The target is a uracil-DNA glycosylase-like domain-containing protein from Bradyrhizobium.

Target sequence: MTPTPIKHKFRNHEINPATRCLIIGTFNPDTPKNTADFFYGTGRNDLWSLLPAAFGVEGHLKGKNRNPERLRFTRERGIDFVDIISEVMVDTDRAHHRKDSYIGGRVSVWRDVTGLMDELPNLERACFTRKTFNDVPGIEDHVRKIASYCDGNNARNRRIVFRCLVSPSRLAPGKDKQKEWSAFLMRAR

Starting minibinder: GPLTEDEQHAVNERIFDSYLNQLDAARAAGDDDGARATLLQMKQFVKDHPDFSQYAHGIDNGLKALD

Here is the predicted structure of the unmutated complex.
Amino acid sequence: MTPTPIKHKFRNHEINPATRCLIIGTFNPDTPKNTADFFYGTGRNDLWSLLPAAFGVEGHLKGKNRNPERLRFTRERGIDFVDIISEVMVDTDRAHHRKDSYIGGRVSVWRDVTGLMDELPNLERACFTRKTFNDVPGIEDHVRKIASYCDGNNARNRRIVFRCLVSPSRLAPGKDKQKEWSAFLMRAR
Amino acid sequence: GPLTEDEQHAVNERIFDSYLNQLDAARAAGDDDGARATLLQMKQFVKDHPDFSQYAHGIDNGLKALD
């Protein structure tokens, strides 16, 4: 069977060099069935409710045609996004069906997130958007590399607050989800 | 006649979103048994529809959190 490459949907997103808070997710496949218009931009994700609430802003930024508002909101607050995976290879056993599965594949290209962090001189905080690592081979090692970087193991001896947070997905249990995200996004430690 | 592949996918998208709405409601009510039942239904749904495999990890974590 011939593996099919699937690249990141937002691979052309340019991260604001003034970013102070970097939210690091897993992957966003560039497939027709992925209708997200931006990072966390589907109705199956609560991020665009969690973010405004963390800053005491009424309402939410969920739904269609919200990208100008999202970009304004995040730029004003020094927030930006990256995912740790740039490309996966998926089995094409169902190639004649043209299914666009991305998590069932193998990671072929990891994003160089620590190299990106070298280019963000104002970076103070970073998070990974889940606490579990058992579904993608290699992900824990890459997350640990980011955590080590943030703990001062970089050329400039920079220290960045790093946390793994409860997933903003609606599947993740939400009892203290807003509290955890708010605590991270504000300067409370 | 039978549904096109796109029409079948759209049906499956609505089914999955209905499960998410059920899960939200069960959690808001403090109904752990309802939440567990919904997550088990979603786990089976993902097995039956591999193009939803991206949600398998989150479903399993949701179930684990109820243990």
């Amino acid at each position: 069977m011939t593996p099919t490459p699937i690249k990141h949907k937002f691979r052309n997103h340019e991260i604001n060099p003034a970013t102070r808070c970097l939210i690091i997710g897993t992957f966003n496949p560039d497939t027709p069935k992925n209708t997200a218009d931006f990072f966390y931009g589907t109705g199956r994700n609560d991020l665009w409710s969690l973010l405004p609430a963390a800053f005491g802003v009424e309402g939410h930024l969920k739904g269609k045609n919200r990208n100008p508002e999202r970009l304004r909101f995040t730029r004003e607050r020094g927030i930006d996004f990256v995912d740790i995976i740039s490309e996966v290879m998926v089995d094409t056993d169902r190639a004649h069906h043209r299914k666009d599965s991305y998590i069932g594949g193998r990671v072929s290209v990891w994003r160089d997130v620590t190299g990106l962090m070298d280019e963000l001189p104002n970076l103070e905080r970073a998070c990974f958007t889940r606490k579990t690592f058992n579904d993608v081979p290699g992900i824990e090692d890459h997350v640990r590399k980011i955590a080590s970087y943030c703990d001062g193991n970089n050329a400039r001896n920079r220290r960045i607050v790093f946390r793994c947070l409860v997933s903003p997905s609606r599947l993740a249990p939400g009892k203290d989800k807003q509290k955890e995200w708010s605590a991270f996004l504000m300067r409370a430690r | 006649g039978p549904l096109t592949e796109d029409e079948q996918h759209a049906v499956n998208e609505r089914i999955f979103d209905s499960y998410l709405n059920q899960l939200d409601a069960a959690r808001a009510a403090g109904d752990d048994d309802g939440a567990r039942a919904t997550l088990l239904q979603m786990k089976q749904f993902v097995k039956d529809h591999p193009d939803f495999s991206q949600y398998a990890h989150g479903i399993d974590n949701g179930l684990k959190a109820l243990d």

Every structure and binding outcome here is a computational prediction, and none has been measured.

We begin with R27Q. On the binder's first helix, R27 hydrogen-bonds to the backbone of target R170, L171 and A172, and rests against P173. The R27Q form is predicted to perform worse than the current lead, our starting design. Glutamine still meets P173 but loses the backbone bonds, probably because it lacks arginine's reach and array of donors.

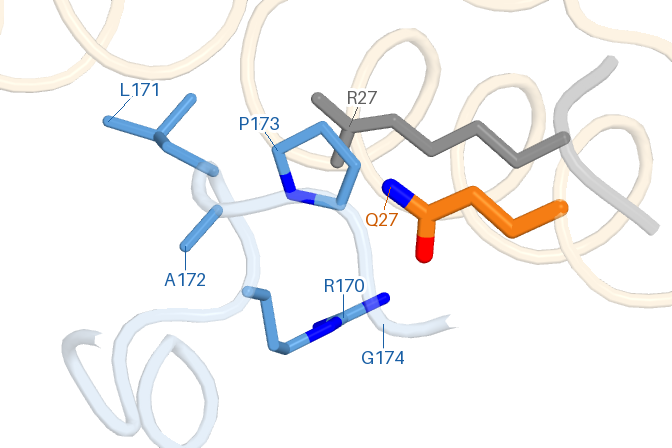
R27Q beside target R170 to P173, with the old side chain gray, the new one orange and the target blue. Only one of the repeated predictions is pictured each time, with dashes for its possible hydrogen bonds; a bond that most other predictions lack is treated as absent in the text.

Round two pairs D24E with G62D. Binder D24 forms a salt bridge with target R170, while G62, on helix three, grazes target L171. In silico, the pair should sharply lower affinity. E24 keeps the bridge but approaches the target's negative D46, and D62 puts a charge near the nonpolar L171. Either could be costly.

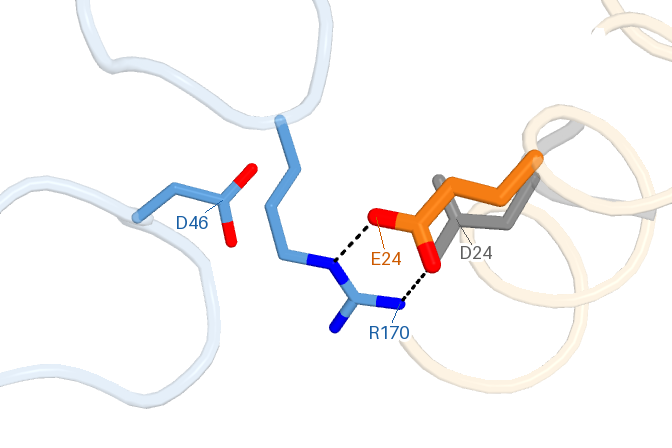
D24E with target D46 and R170.

Next come D17E, on helix one, and D51K, in a binder loop. The aspartates form salt bridges with target R44 and K33, respectively. Against the current lead, these edits are predicted to leave a much poorer binder. E17 bridges both R44 and R170, but K51 gives up its bridge, and binder H9 loses contact with K33. The charge reversal is a plausible culprit, though it is not tested alone.

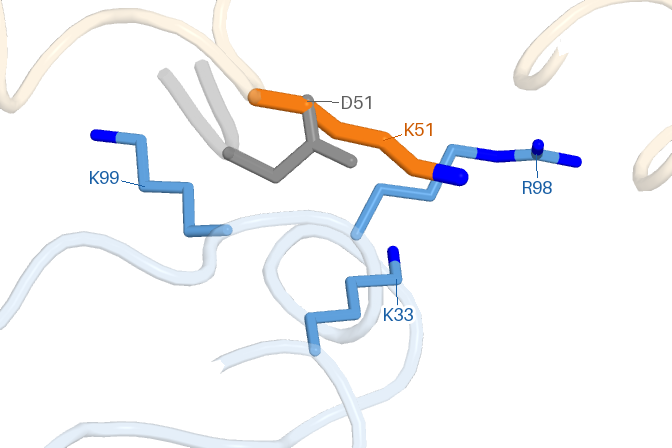
D51K with target K33, R98 and K99.

Now take F16L, where a ring on helix one lies against target R44. The leucine form is expected to perform worse than the current lead. It hardly reaches R44, and the backbone hydrogen bond between binder E13 and R44 disappears. A broad, flat ring seems to support that arginine better.

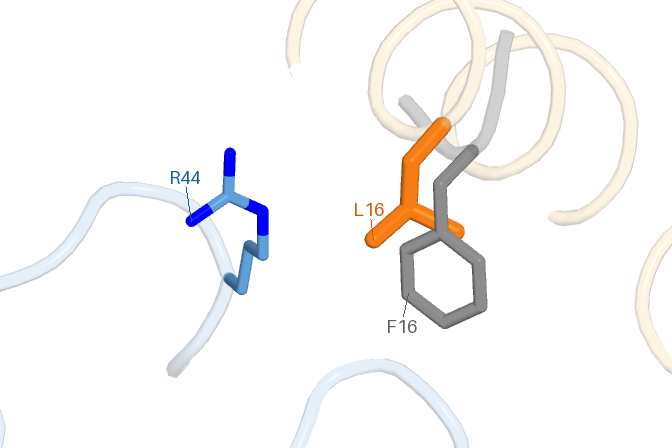
F16L with target R44.

Round five is G62A, at the glycine that grazes target L171. In silico, it should raise affinity, so it becomes the current lead. Alanine only brushes L171 and P173, and binder R27 loses its bond to A172, so contacts hardly explain the gain. Perhaps alanine, a better helix former, steadies helix three.

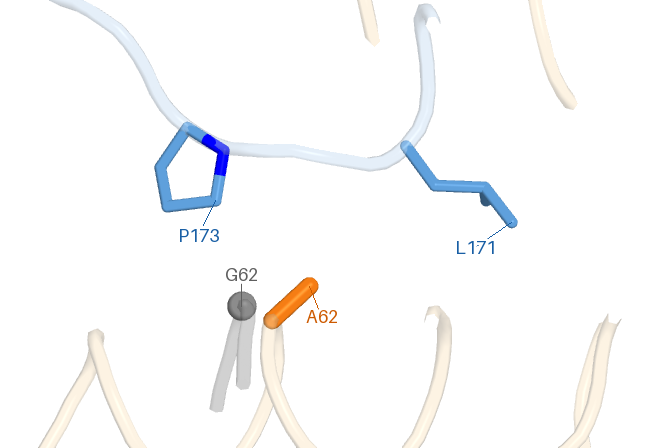
G62A with target L171 and P173.

Then we have P50H with I59S. The binder's loop proline skims target H97, and I59, on helix three, nestles against target L171. This pair is predicted to leave a poorer binder than the current lead. H50 now leans on target R98, but S59 scarcely meets L171. Lost hydrophobic packing may be responsible, as may a loop loosened by removing proline.

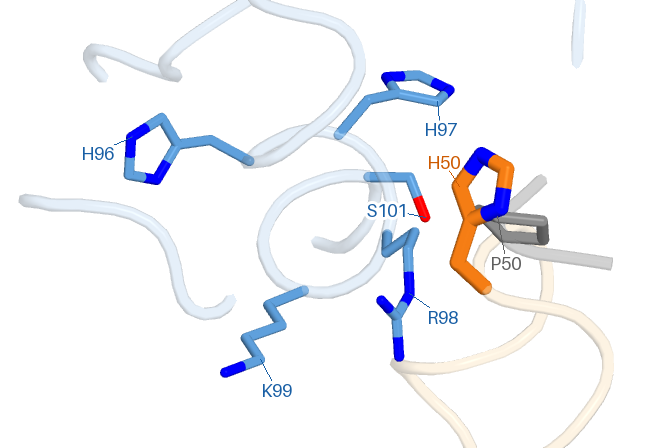
P50H with target H96 to K99 and S101.

Consider L20E. From helix one, L20 touches target R44, R170 and L171. The L20E form is predicted to perform far worse than the current lead. Glutamate makes salt bridges to both arginines, yet it loses L171, and binder Y55 loses its hydrogen bond to R44. Apparently, ion pairs cannot repay the cost of burying a charge and surrendering nonpolar contact here.

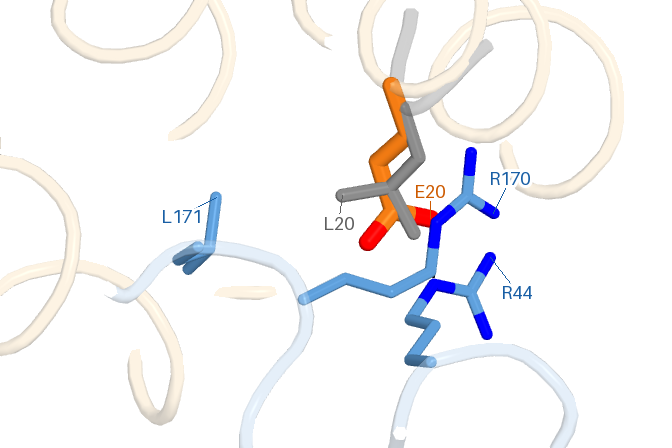
L20E with target R44, R170 and L171.

Round eight combines D51S and H57D. Binder D51 pairs with target K33, while H57, on helix three, hydrogen-bonds to target N134 and sits against D135. In silico, affinity should hardly change, and the current lead stays. S51 loses the bridge, and D57 loses the hydrogen bond and faces a like charge in D135. Binder R27 does regain its bond to A172, but these contacts may simply matter little.

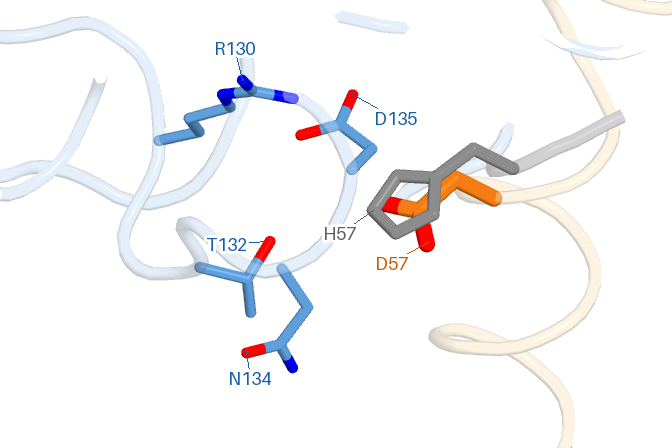
H57D with target R130, T132, N134 and D135.

We turn to E5Q and Q54L. Early in helix one, E5 brushes target K33, and on helix three, Q54 skims target S101, Y102 and I103. The edits are predicted to leave binding essentially unchanged, so we keep the current lead. Neither new residue makes a lasting target contact, suggesting that both positions are peripheral.

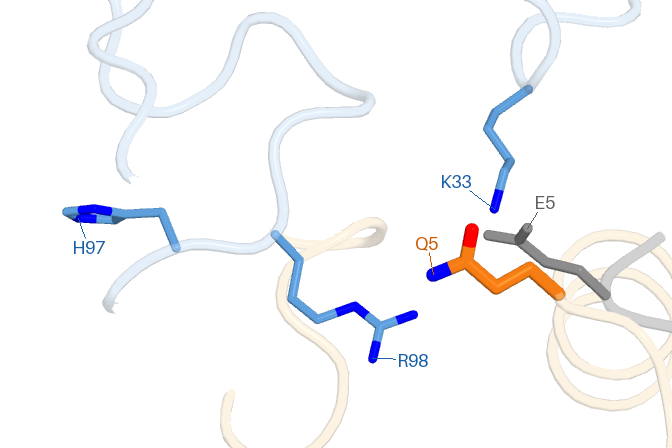
E5Q with target K33, H97 and R98.

Round ten makes Y55M and A62V, both on helix three. Y55 hydrogen-bonds to target R44 and lies against R44 and L171, while A62 grazes L171 and P173. This form is expected to perform far worse than the current lead. Both new residues contact L171, but methionine lets go of R44, and binder D17 loses its bridge there too. Losing that network probably hurts, though valine, a poorer helix former, may contribute.

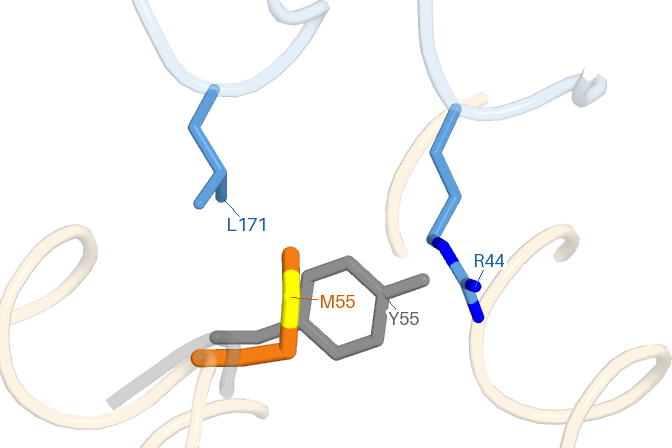
Y55M with target R44 and L171.

Next are H49N and G58E. H49, in the binder's loop, has no persistent target contact, and G58, on helix three, only brushes target L171. In silico, the pair should raise affinity, and both edits join the current lead. N49 stays clear of the target, whereas E58 hydrogen-bonds to target S169 and lays its side chain against L171. That makes E58 the likelier contributor, although the edits are never separated.

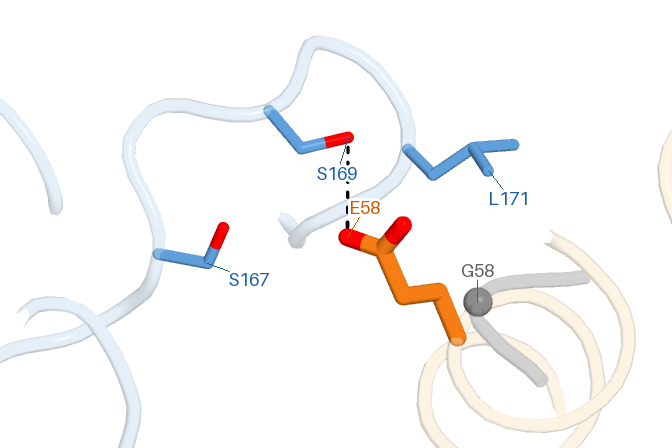
G58E with target S167, S169 and L171.

Round twelve tries R27L. In the current lead, R27 bonds to the backbone of target R170 and L171 and touches P173. The edit is predicted to leave a poorer binder. Leucine keeps P173 but cannot donate side-chain hydrogen bonds. As with glutamine, contact with the proline alone seems insufficient.

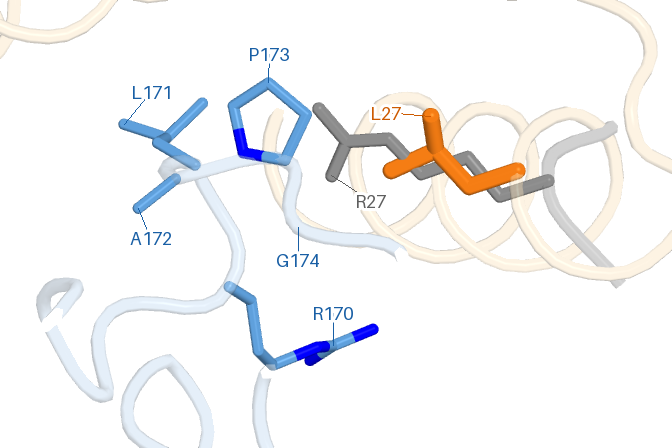
R27L with target R170 to G174.

Now we pair L20Y with D24S. Binder L20 sits among target R44, R170 and L171, and D24 bridges to R170. This form is predicted to perform on a par with the current lead, which we retain. Tyrosine preserves leucine's contacts and adds a backbone hydrogen bond with R170, while serine trades the bridge for a hydrogen bond. Position 20 seems to accept a larger uncharged residue, though a gain and a loss could be cancelling.

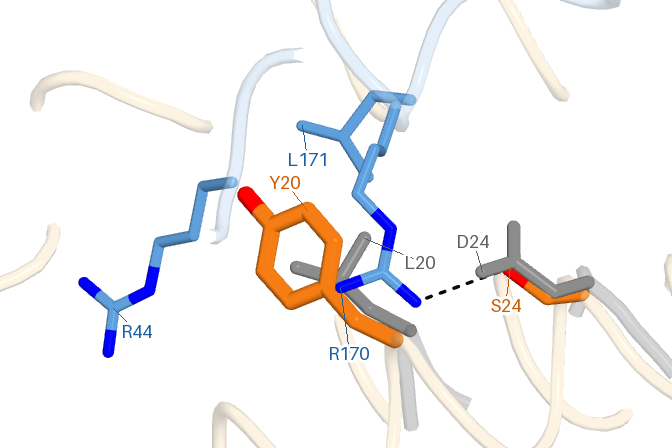
L20Y and D24S with target R44, R170 and L171.

Round fourteen combines L20E and H57E. Besides that same leucine, we replace a histidine that hydrogen-bonds to target T132 and N134 and touches D135. In silico, affinity should fall steeply. E20 again bridges the arginines and loses L171, as does binder I59 lose its L171 contact. E57 bridges to target R130 but lies near the negative D135. Since L20E was so damaging alone, it could account for the result.

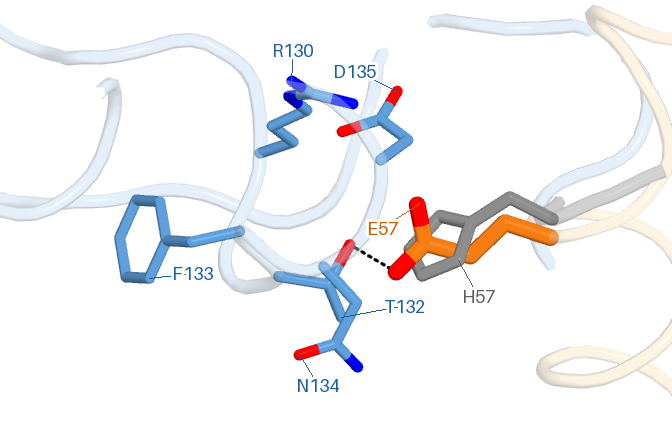
H57E with target R130 and T132 to D135.

Then come E13Q and R27Y, both on helix one. E13 holds target R44 through a salt bridge and a backbone hydrogen bond, and R27 grips the backbone of target R170 and L171. Against the current lead, the pair is predicted to leave a far poorer binder. Q13 hydrogen-bonds to R44 without the bridge. Y27 lies against A172 and P173 and bonds to L171, but loses R170. Earlier replacements of R27 point to that edit, though E13Q may add to the damage.

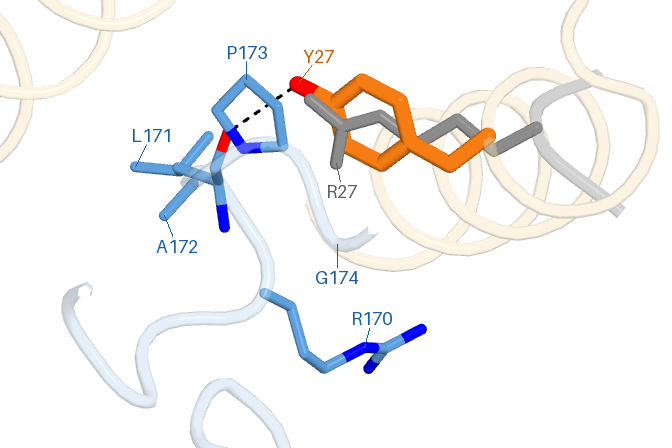
R27Y with target R170 to G174.

Round sixteen brings E13S and N21D. Binder E13 bridges to target R44, and N21, also on helix one, hydrogen-bonds to target R170. This form is predicted to perform better than the current lead, and both edits are kept. S13 barely reaches R44, while D21 forms a salt bridge with R170. The new ion pair plausibly outweighs the lost one, but neither edit is tested alone.

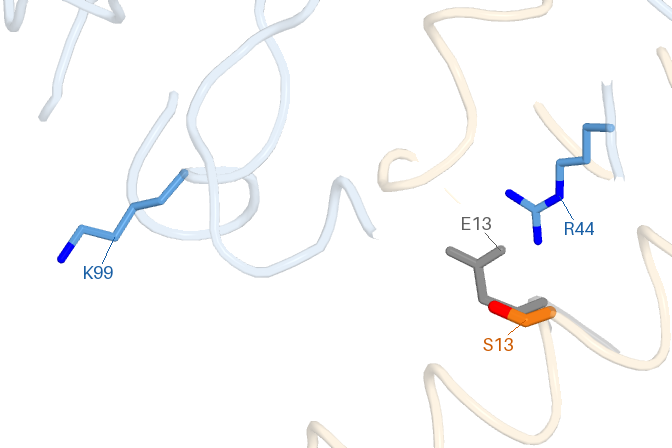
E13S with target R44 and K99.

That gives us the best design overall, carrying E13S, N21D, H49N, G58E and G62A. It is predicted to bind far better than the start, with a confidently modelled interface.

Final sequence: GPLTEDEQHAVNSRIFDSYLDQLDAARAAGDDDGARATLLQMKQFVKDNPDFSQYAHEIDNALKALD

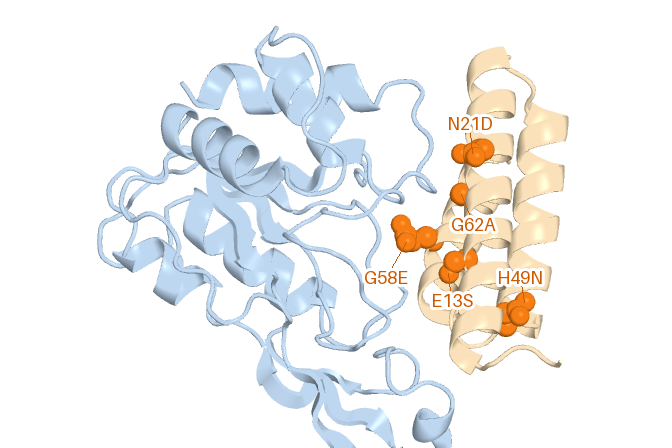
The final complex, with the target pale blue, the binder pale orange and side chains that differ from the start as orange spheres.

So what does this target want? The predictions favor a binder that surrounds target L171 with nonpolar side chains while engaging R44 and R170. Binder L20, L23, M42, Y55 and I59 supply that surface, with leucine or perhaps tyrosine suiting position 20. R44 appears to want a ring at 16, tyrosine at 55 and aspartate at 17, while the bridge from 13 looks expendable. R170 is served by aspartates at 21 and 24, and its loop's backbone by arginine at 27. On helix three, the models favor glutamate at 58, reaching target S169, and a small alanine at 62. Binder positions 5, 54 and 57 look more forgiving.

The predictions argue most clearly against glutamate at 20, replacing R27 and shrinking F16 to leucine. More tentatively, since the evidence comes from paired edits, they discourage lysine at 51, serine at 59, methionine at 55 and anything larger than alanine at 62. Extra salt bridges appear to be a poor trade when they cost the packing around target L171.